# Designing a minibinder against a glyoxalase-family protein

The target is a glyoxalase/bleomycin resistance/extradiol dioxygenase family protein from Paucilactobacillus nenjiangensis, or possibly one domain of it.

Target sequence: MSAQVYPYLSFECAKSAIEYYTEVFFATKQYRKQITEAQAEGFGLPVDKLEDTTIHGGFTIAGVDIMCADAIMDAPQTSSRVSILLDFGTDEITEAKNLFDHVAQSQTGRVIFPISKQSFGGGLGQLVDKYGITWMFRIDPDK

Its site comprises helical residues Ala38, Gln39, Glu41, Gly42 and Phe43, strand residue Ile55, and loop residues Thr36, Gly44, Met73 and Asp74. The binder has 73 residues and meets the site with its second and third helices.

Starting binder: MSLEERARELIRQGRQAVRSAKELGLPEVERKAKGMLRIIQDNAGSEKIISEMEVVVMWVREALARAAFRRAQ

Structure prediction before any mutation:
């Protein structure tokens, strides 16, 4: 028996972030729970825009479930200490390239290097999205 | 746990959050924690509001833990 791991991302506005990942990263299975009036009052937030504030949400990219929420208590910060690695098998190289190229063509972030074959027989690419999150795309010959 | 037990636990946690915010020198968080505590006390008989406030208390305590960690750096 083992726990499951999910990236849990904080955004200034998760509602907008989910729209971005849907359009740019082909995210699916999107869901959101908005903040309630009592919660907004407890956080000291105005109660006139409840629908725009997300207490919990999520989406799926390339079969990976990701969770998120609004960064209500402090501003979101990005760090090079954590990146998201999407690990594709060689039978998924077309899907990996299609996703990577779509994100790159959106011009919403920065390509560090495109997916390219490596001497060990796999592939690797890296980009940073508009929120500063680093995504590594690996083509794993052993998967 | 009964509603009464849950409300008592949230009041305890809220008071702890107020103390922690003061100790860390975070007056805005201290003010928010006091307001949060008051909402819990005023609505201790409401299952809906107590359930919603459990989330708020958790987030406030998480933020205080992050602040404490940064201070120790």

All structures and outcomes here are model predictions, unverified by experiment. Each round makes replacements in the current lead, the best binder so far, and is judged against it.

## 1. What do K32R and M53F do together?

The pair is predicted to be strongly deleterious, so the starting design stays. Its Lys32, on the second helix, rests against target Phe43, and Met53, on the third, against target Ala38. The variant cannot be placed reliably. A rigid ring may fit poorly where flexible methionine lies, but neither replacement is tested alone.

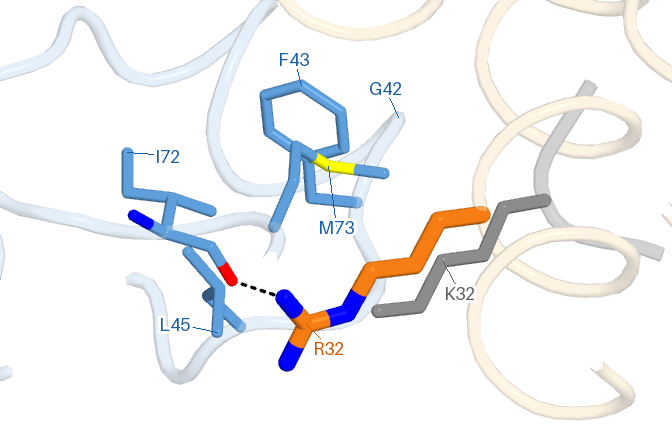
K32R, with the old side chain gray, the new one orange, and target residues including Gly42, Phe43 and Met73 blue. Dashes in these pictures mark polar contacts in a single prediction; a bond that most other predictions lack is treated as absent in the text.

## 2. How does the binder take I49L with R66Y?

These third-helix replacements are predicted to be strongly deleterious and are dropped. Binder Ile49 only grazes target Ala38, whereas Arg66 forms a salt bridge with target Asp74. Uncharged tyrosine cannot supply that pairing, a possible reason why no dependable bound arrangement emerges.

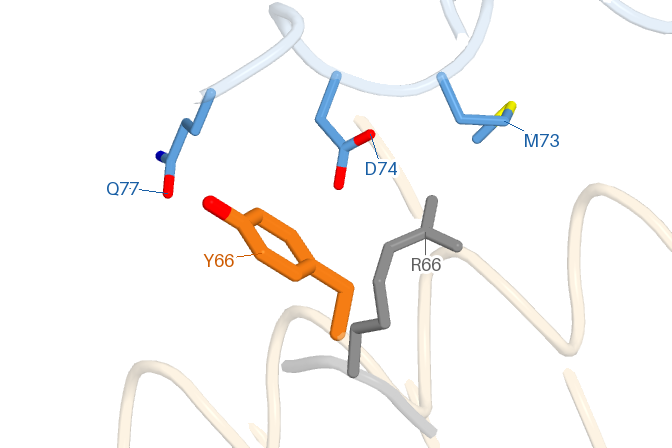
R66Y, overlaid on the earlier design's pose, beside target Met73, Asp74 and Gln77.

## 3. What follows from E52Q?

It is predicted to be deleterious, and glutamate stays. At this third-helix position, both residues hydrogen-bond to target Thr36, pack against Thr36 and Gln39, and make a backbone hydrogen bond with Gln39. The contacts do not explain the loss, though glutamine's similar shape suggests that the negative charge matters.

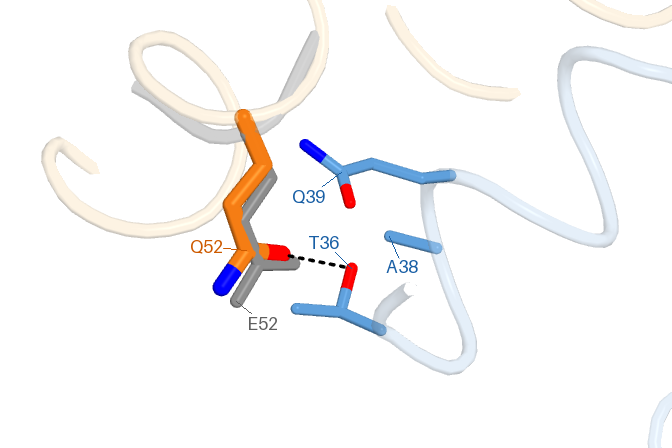
E52Q beside target Thr36, Ala38 and Gln39.

## 4. What happens when K32R accompanies A63Y?

The combination is predicted to be beneficial and becomes the current lead. Binder Arg32 keeps lysine's packing on target Phe43 and adds a hydrogen bond to its backbone. On the third helix, Ala63 touches only target Met73, while the larger tyrosine also reaches Asp74. Elsewhere, binder Met36 gains contact with target Gly42, and binder Val60 with Phe43. Broader coverage may explain the gain, although the credit cannot be divided.

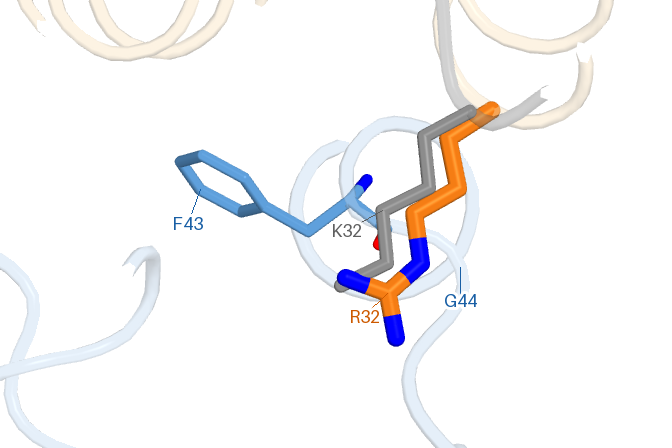
K32R near target Phe43 and Gly44.

## 5. How does E52Q fare alongside W59H?

This pairing is predicted to be deleterious and is not kept. Binder Gln52 again preserves glutamate's contacts. Trp59, midway along the third helix, spans target Phe43, Ile55, Ala69 and Ile72, but the smaller histidine reaches only Phe43. Binder Met53 also loses target Ala38. Since E52Q is unfavorable by itself, histidine's share is unclear.

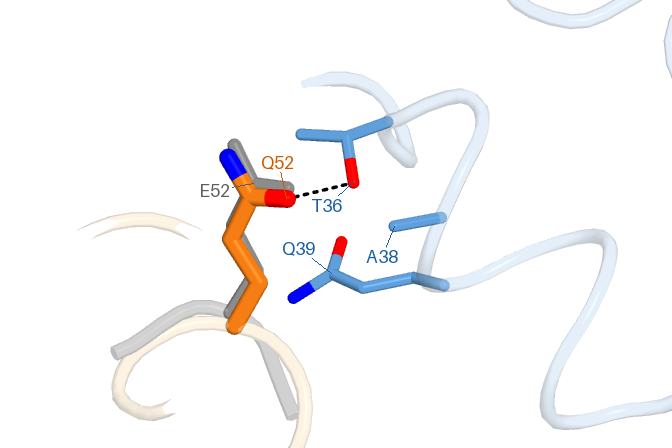
E52Q with target Thr36, Ala38 and Gln39.

## 6. What comes of I39E with E52V?

A strongly deleterious effect is predicted, with no trustworthy placement on the target, and the current lead stands. Binder Ile39, on the second helix, packs against target Glu41, so a glutamate there could be repelled. Valine at binder position 52 cannot form a side-chain hydrogen bond to target Thr36. Either change could be responsible.

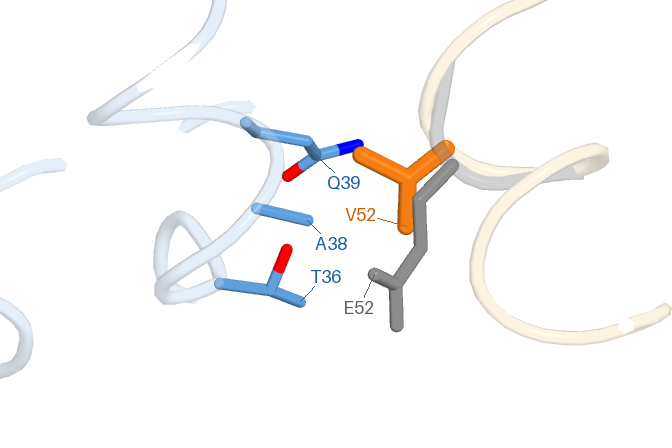
E52V, superimposed on the earlier design's pose, near target Thr36, Ala38 and Gln39.

## 7. What is the effect of V55F and V60T?

Together these third-helix replacements are predicted to be strongly deleterious, so both valines remain. Binder Phe55 packs on target Ile55 as valine does, gaining no partner for its bulk. The more polar Thr60 only brushes target Phe43 and Met73, where valine packs against both. Binder Met36 also loses target Gly42, and Trp59 loses target Ala69, which suggests a looser fit overall.

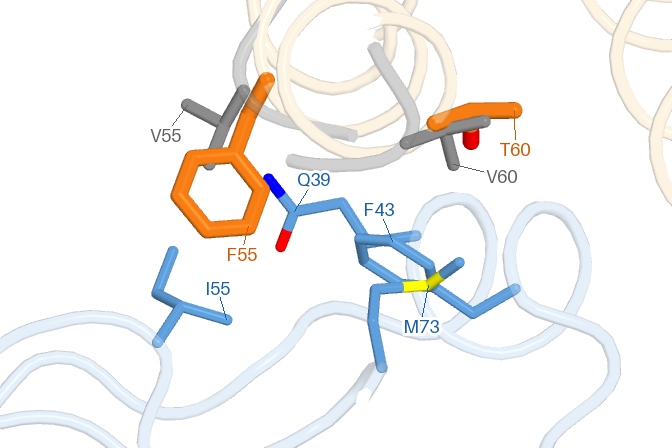
V55F and V60T among target Gln39, Phe43, Ile55 and Met73.

## 8. What does W59R change?

The replacement is predicted to be roughly neutral, and the current lead keeps tryptophan. Arginine retains target Phe43 but trades packing on Ile55, Ala69 and Ile72 for hydrogen bonds to the backbone of target Asp70 and Ala71. Binder Met53 loses target Ala38. The new bonds may offset these losses, or tryptophan's wider contacts may be worth little.

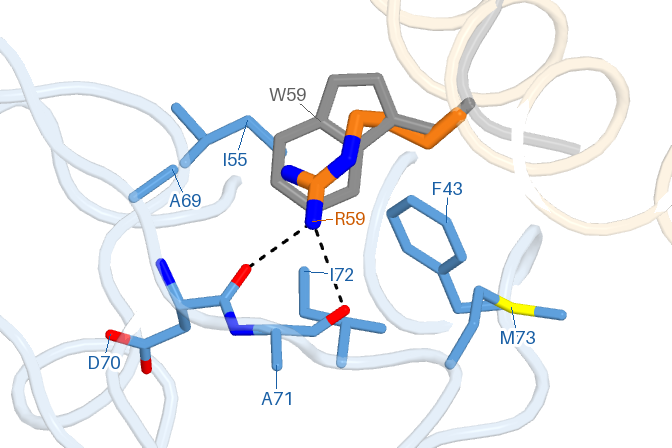
W59R amid target residues including Phe43, Ile55, Asp70 and Ala71.

## 9. Where does I49L with R66Q leave the binder?

The two are predicted to be deleterious and are set aside. Leucine, like isoleucine, makes only marginal contact with target Ala38. Binder Gln66, shorter than arginine and uncharged, loses the salt bridge to target Asp74 and finds no stable partner. That loss is the likelier cause, although I49L accompanies both replacements of Arg66.

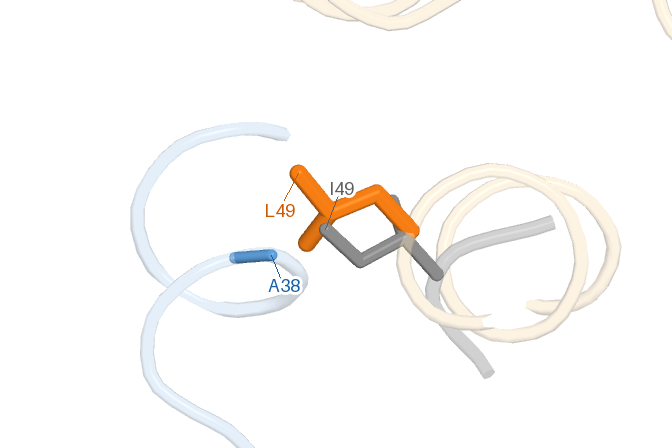
I49L next to target Ala38.

## 10. How does Y63R turn out?

Y63R is predicted to be deleterious, so tyrosine stays. Arginine still packs on target Met73 and Asp74 and even adds a salt bridge to Asp74, but binder Val60 loses target Phe43. With binder Arg66 already serving that aspartate, a second positive charge may be worth less than a broad, rigid ring.

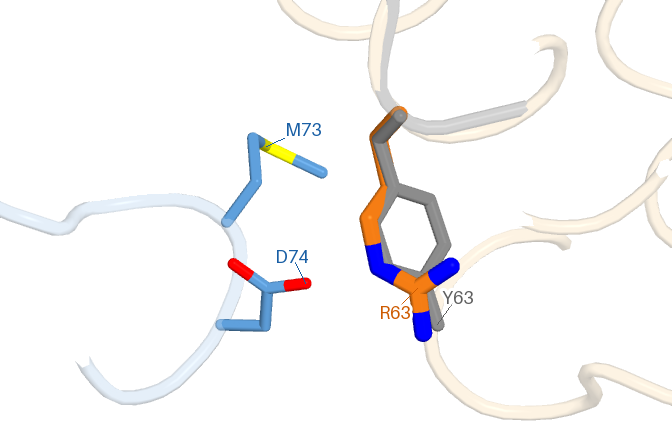
Y63R beside target Met73 and Asp74.

## 11. What does V60Y bring?

This replacement is predicted to be beneficial and joins the current lead. Tyrosine keeps valine's packing on target Phe43 and Met73 and adds a hydrogen bond to the backbone of target Gly42. It plausibly suits the spot because its ring matches the nonpolar side chains while its hydroxyl can reach a polar backbone.

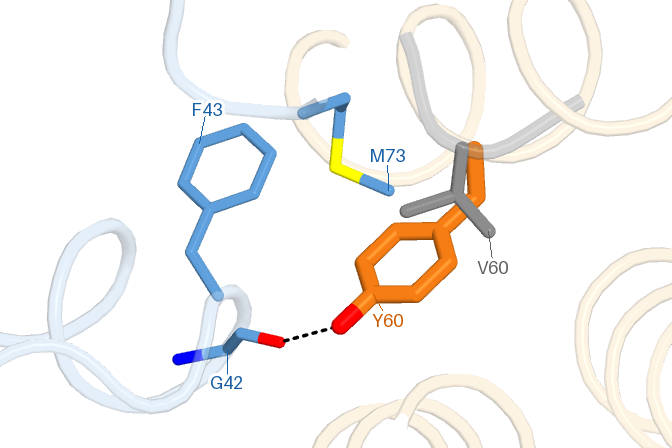
V60Y with target Gly42, Phe43 and Met73.

## 12. What results from E52F plus Y60S?

The outcome is predicted to be strongly deleterious, and neither is adopted. No convincing complex is modelled. Phenylalanine lacks the charge of binder Glu52 and cannot hydrogen-bond to target Thr36. Serine is probably too short to replace Tyr60 against target Gly42, Phe43 and Met73. Two anchors change at once, so their costs cannot be separated.

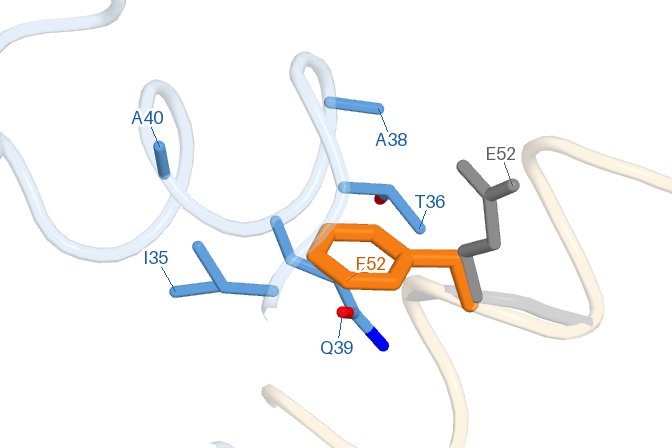
E52F, laid over the earlier design's pose, near target residues including Thr36, Ala38 and Gln39.

## 13. How does the interface respond to V56M?

V56M is predicted to be strongly deleterious, and valine is retained. Both residues pack from the third helix onto target Gln39, Gly42 and Phe43. The variant even gains packing of binder Arg32 on Phe43 and binder Met53 on Gln39, so the contacts leave the result unexplained. Perhaps this central spot has room only for a compact side chain.

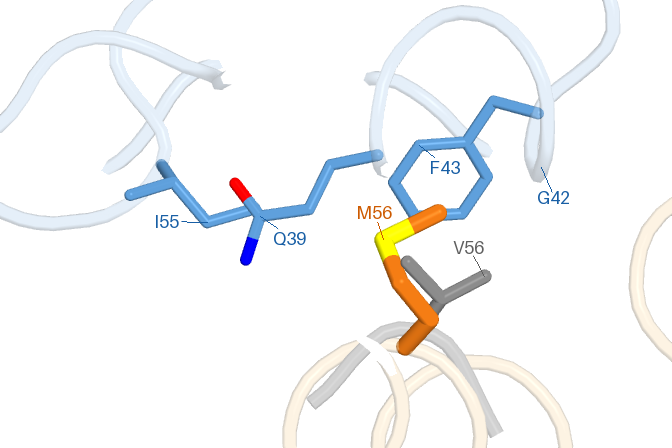
V56M facing target Gln39, Gly42, Phe43 and Ile55.

## 14. What about E52K?

The charge reversal is predicted to be strongly deleterious and is discarded. Lysine keeps the packing on target Thr36 and Gln39 and the backbone hydrogen bond, but loses the bond to Thr36 and brings positive charge near target Lys33. Binder Met53 also loses target Ala38. A preference for negative charge here would fit every variant of Glu52 tried.

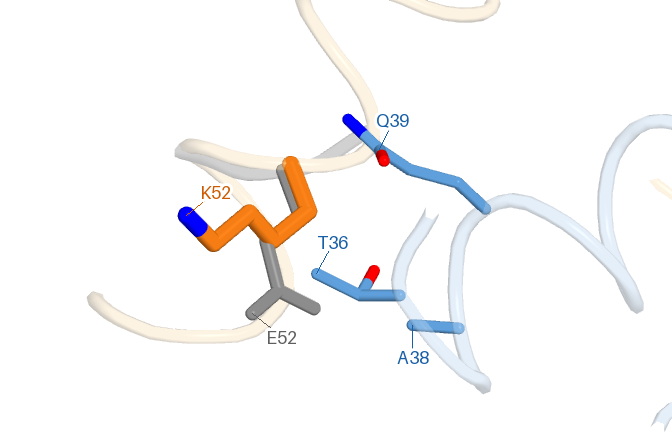
E52K beside target Thr36, Ala38 and Gln39.

## 15. How do R32E and M53Y perform?

They are predicted to be strongly deleterious, leaving the current lead unchanged, and the variant has no reliable docked position. Binder Arg32 by now only skims target Gly42, Phe43 and Gly44, while Met53 packs on target Ala38. As in round 1, a ring at position 53 may crowd the target helix, though the charge reversal at 32 could also contribute.

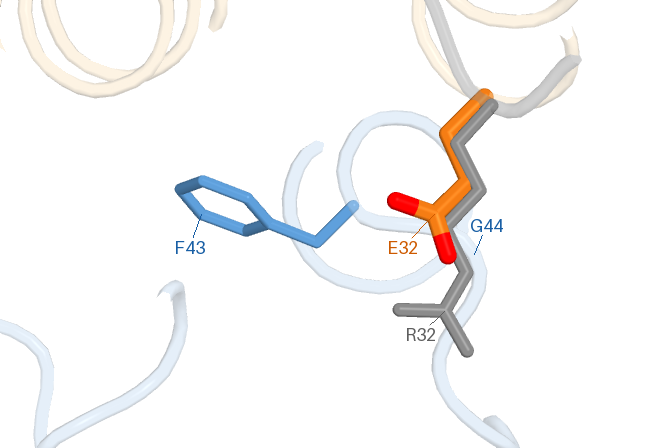
R32E, placed on the earlier design's pose, near target Phe43 and Gly44.

## 16. What do R32K and W59L do together?

This pair is predicted to be beneficial and is carried forward. The restored binder Lys32, like arginine, lightly touches target Gly42, Phe43 and Gly44. Leu59 keeps target Phe43 but gives up tryptophan's contacts with Ile55, Ala69, Ile72 and Met73. Lost contacts do not explain a gain. A smaller side chain might let the helix settle better, but neither replacement is isolated.

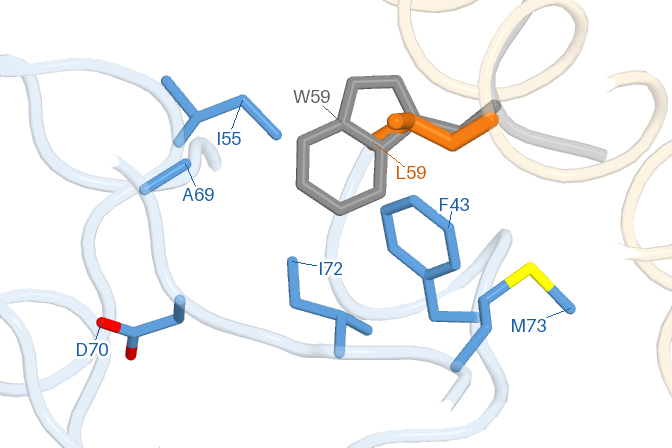
W59L among target residues including Phe43, Ile55, Ile72 and Met73.

## What does this target want from a binder?

The best design comes from round 16 and differs from the start by W59L, V60Y and A63Y. It is predicted to be far better than the starting binder, with a confidently modelled interface.

Final binder: MSLEERARELIRQGRQAVRSAKELGLPEVERKAKGMLRIIQDNAGSEKIISEMEVVVMLYREYLARAAFRRAQ

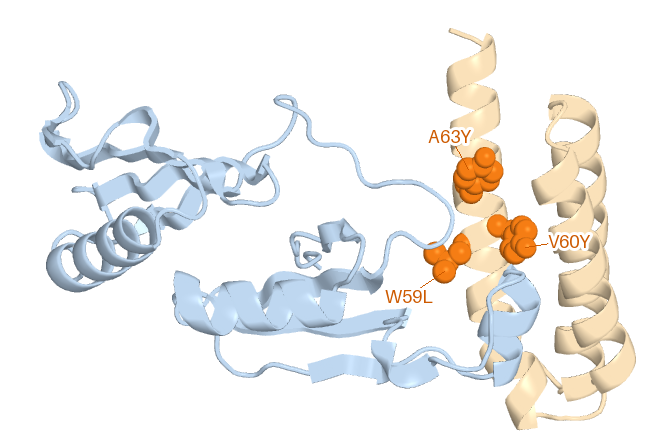
The final complex, with the target pale blue, the binder pale orange, and side chains that differ from the start as orange spheres.

The predictions favor an interface carried by the binder's third helix. At one end, negatively charged Glu52 hydrogen-bonds to target Thr36, while Ile49 and Met53 cover target Ala38. In the middle, compact Val56 meets target Gln39, Gly42 and Phe43, Val55 meets target Ile55, and leucine suffices at 59 against Phe43. Further along, Tyr60 combines nonpolar packing with a bond to the target backbone, Tyr63 covers target Met73 and Asp74, and positive Arg66 pairs with Asp74. From the second helix, Met36 and Ile39 add packing on target Gly42 and Glu41.

The predictions most clearly disfavor glutamine or lysine at binder position 52, methionine at 56 and arginine at 63. Evidence from paired replacements also cautions against rings at 53 or 55, small polar residues at 60, glutamate at 32 or 39, and losing the charge at 66. Fit and chemistry appear to matter more here than simply touching more of the target.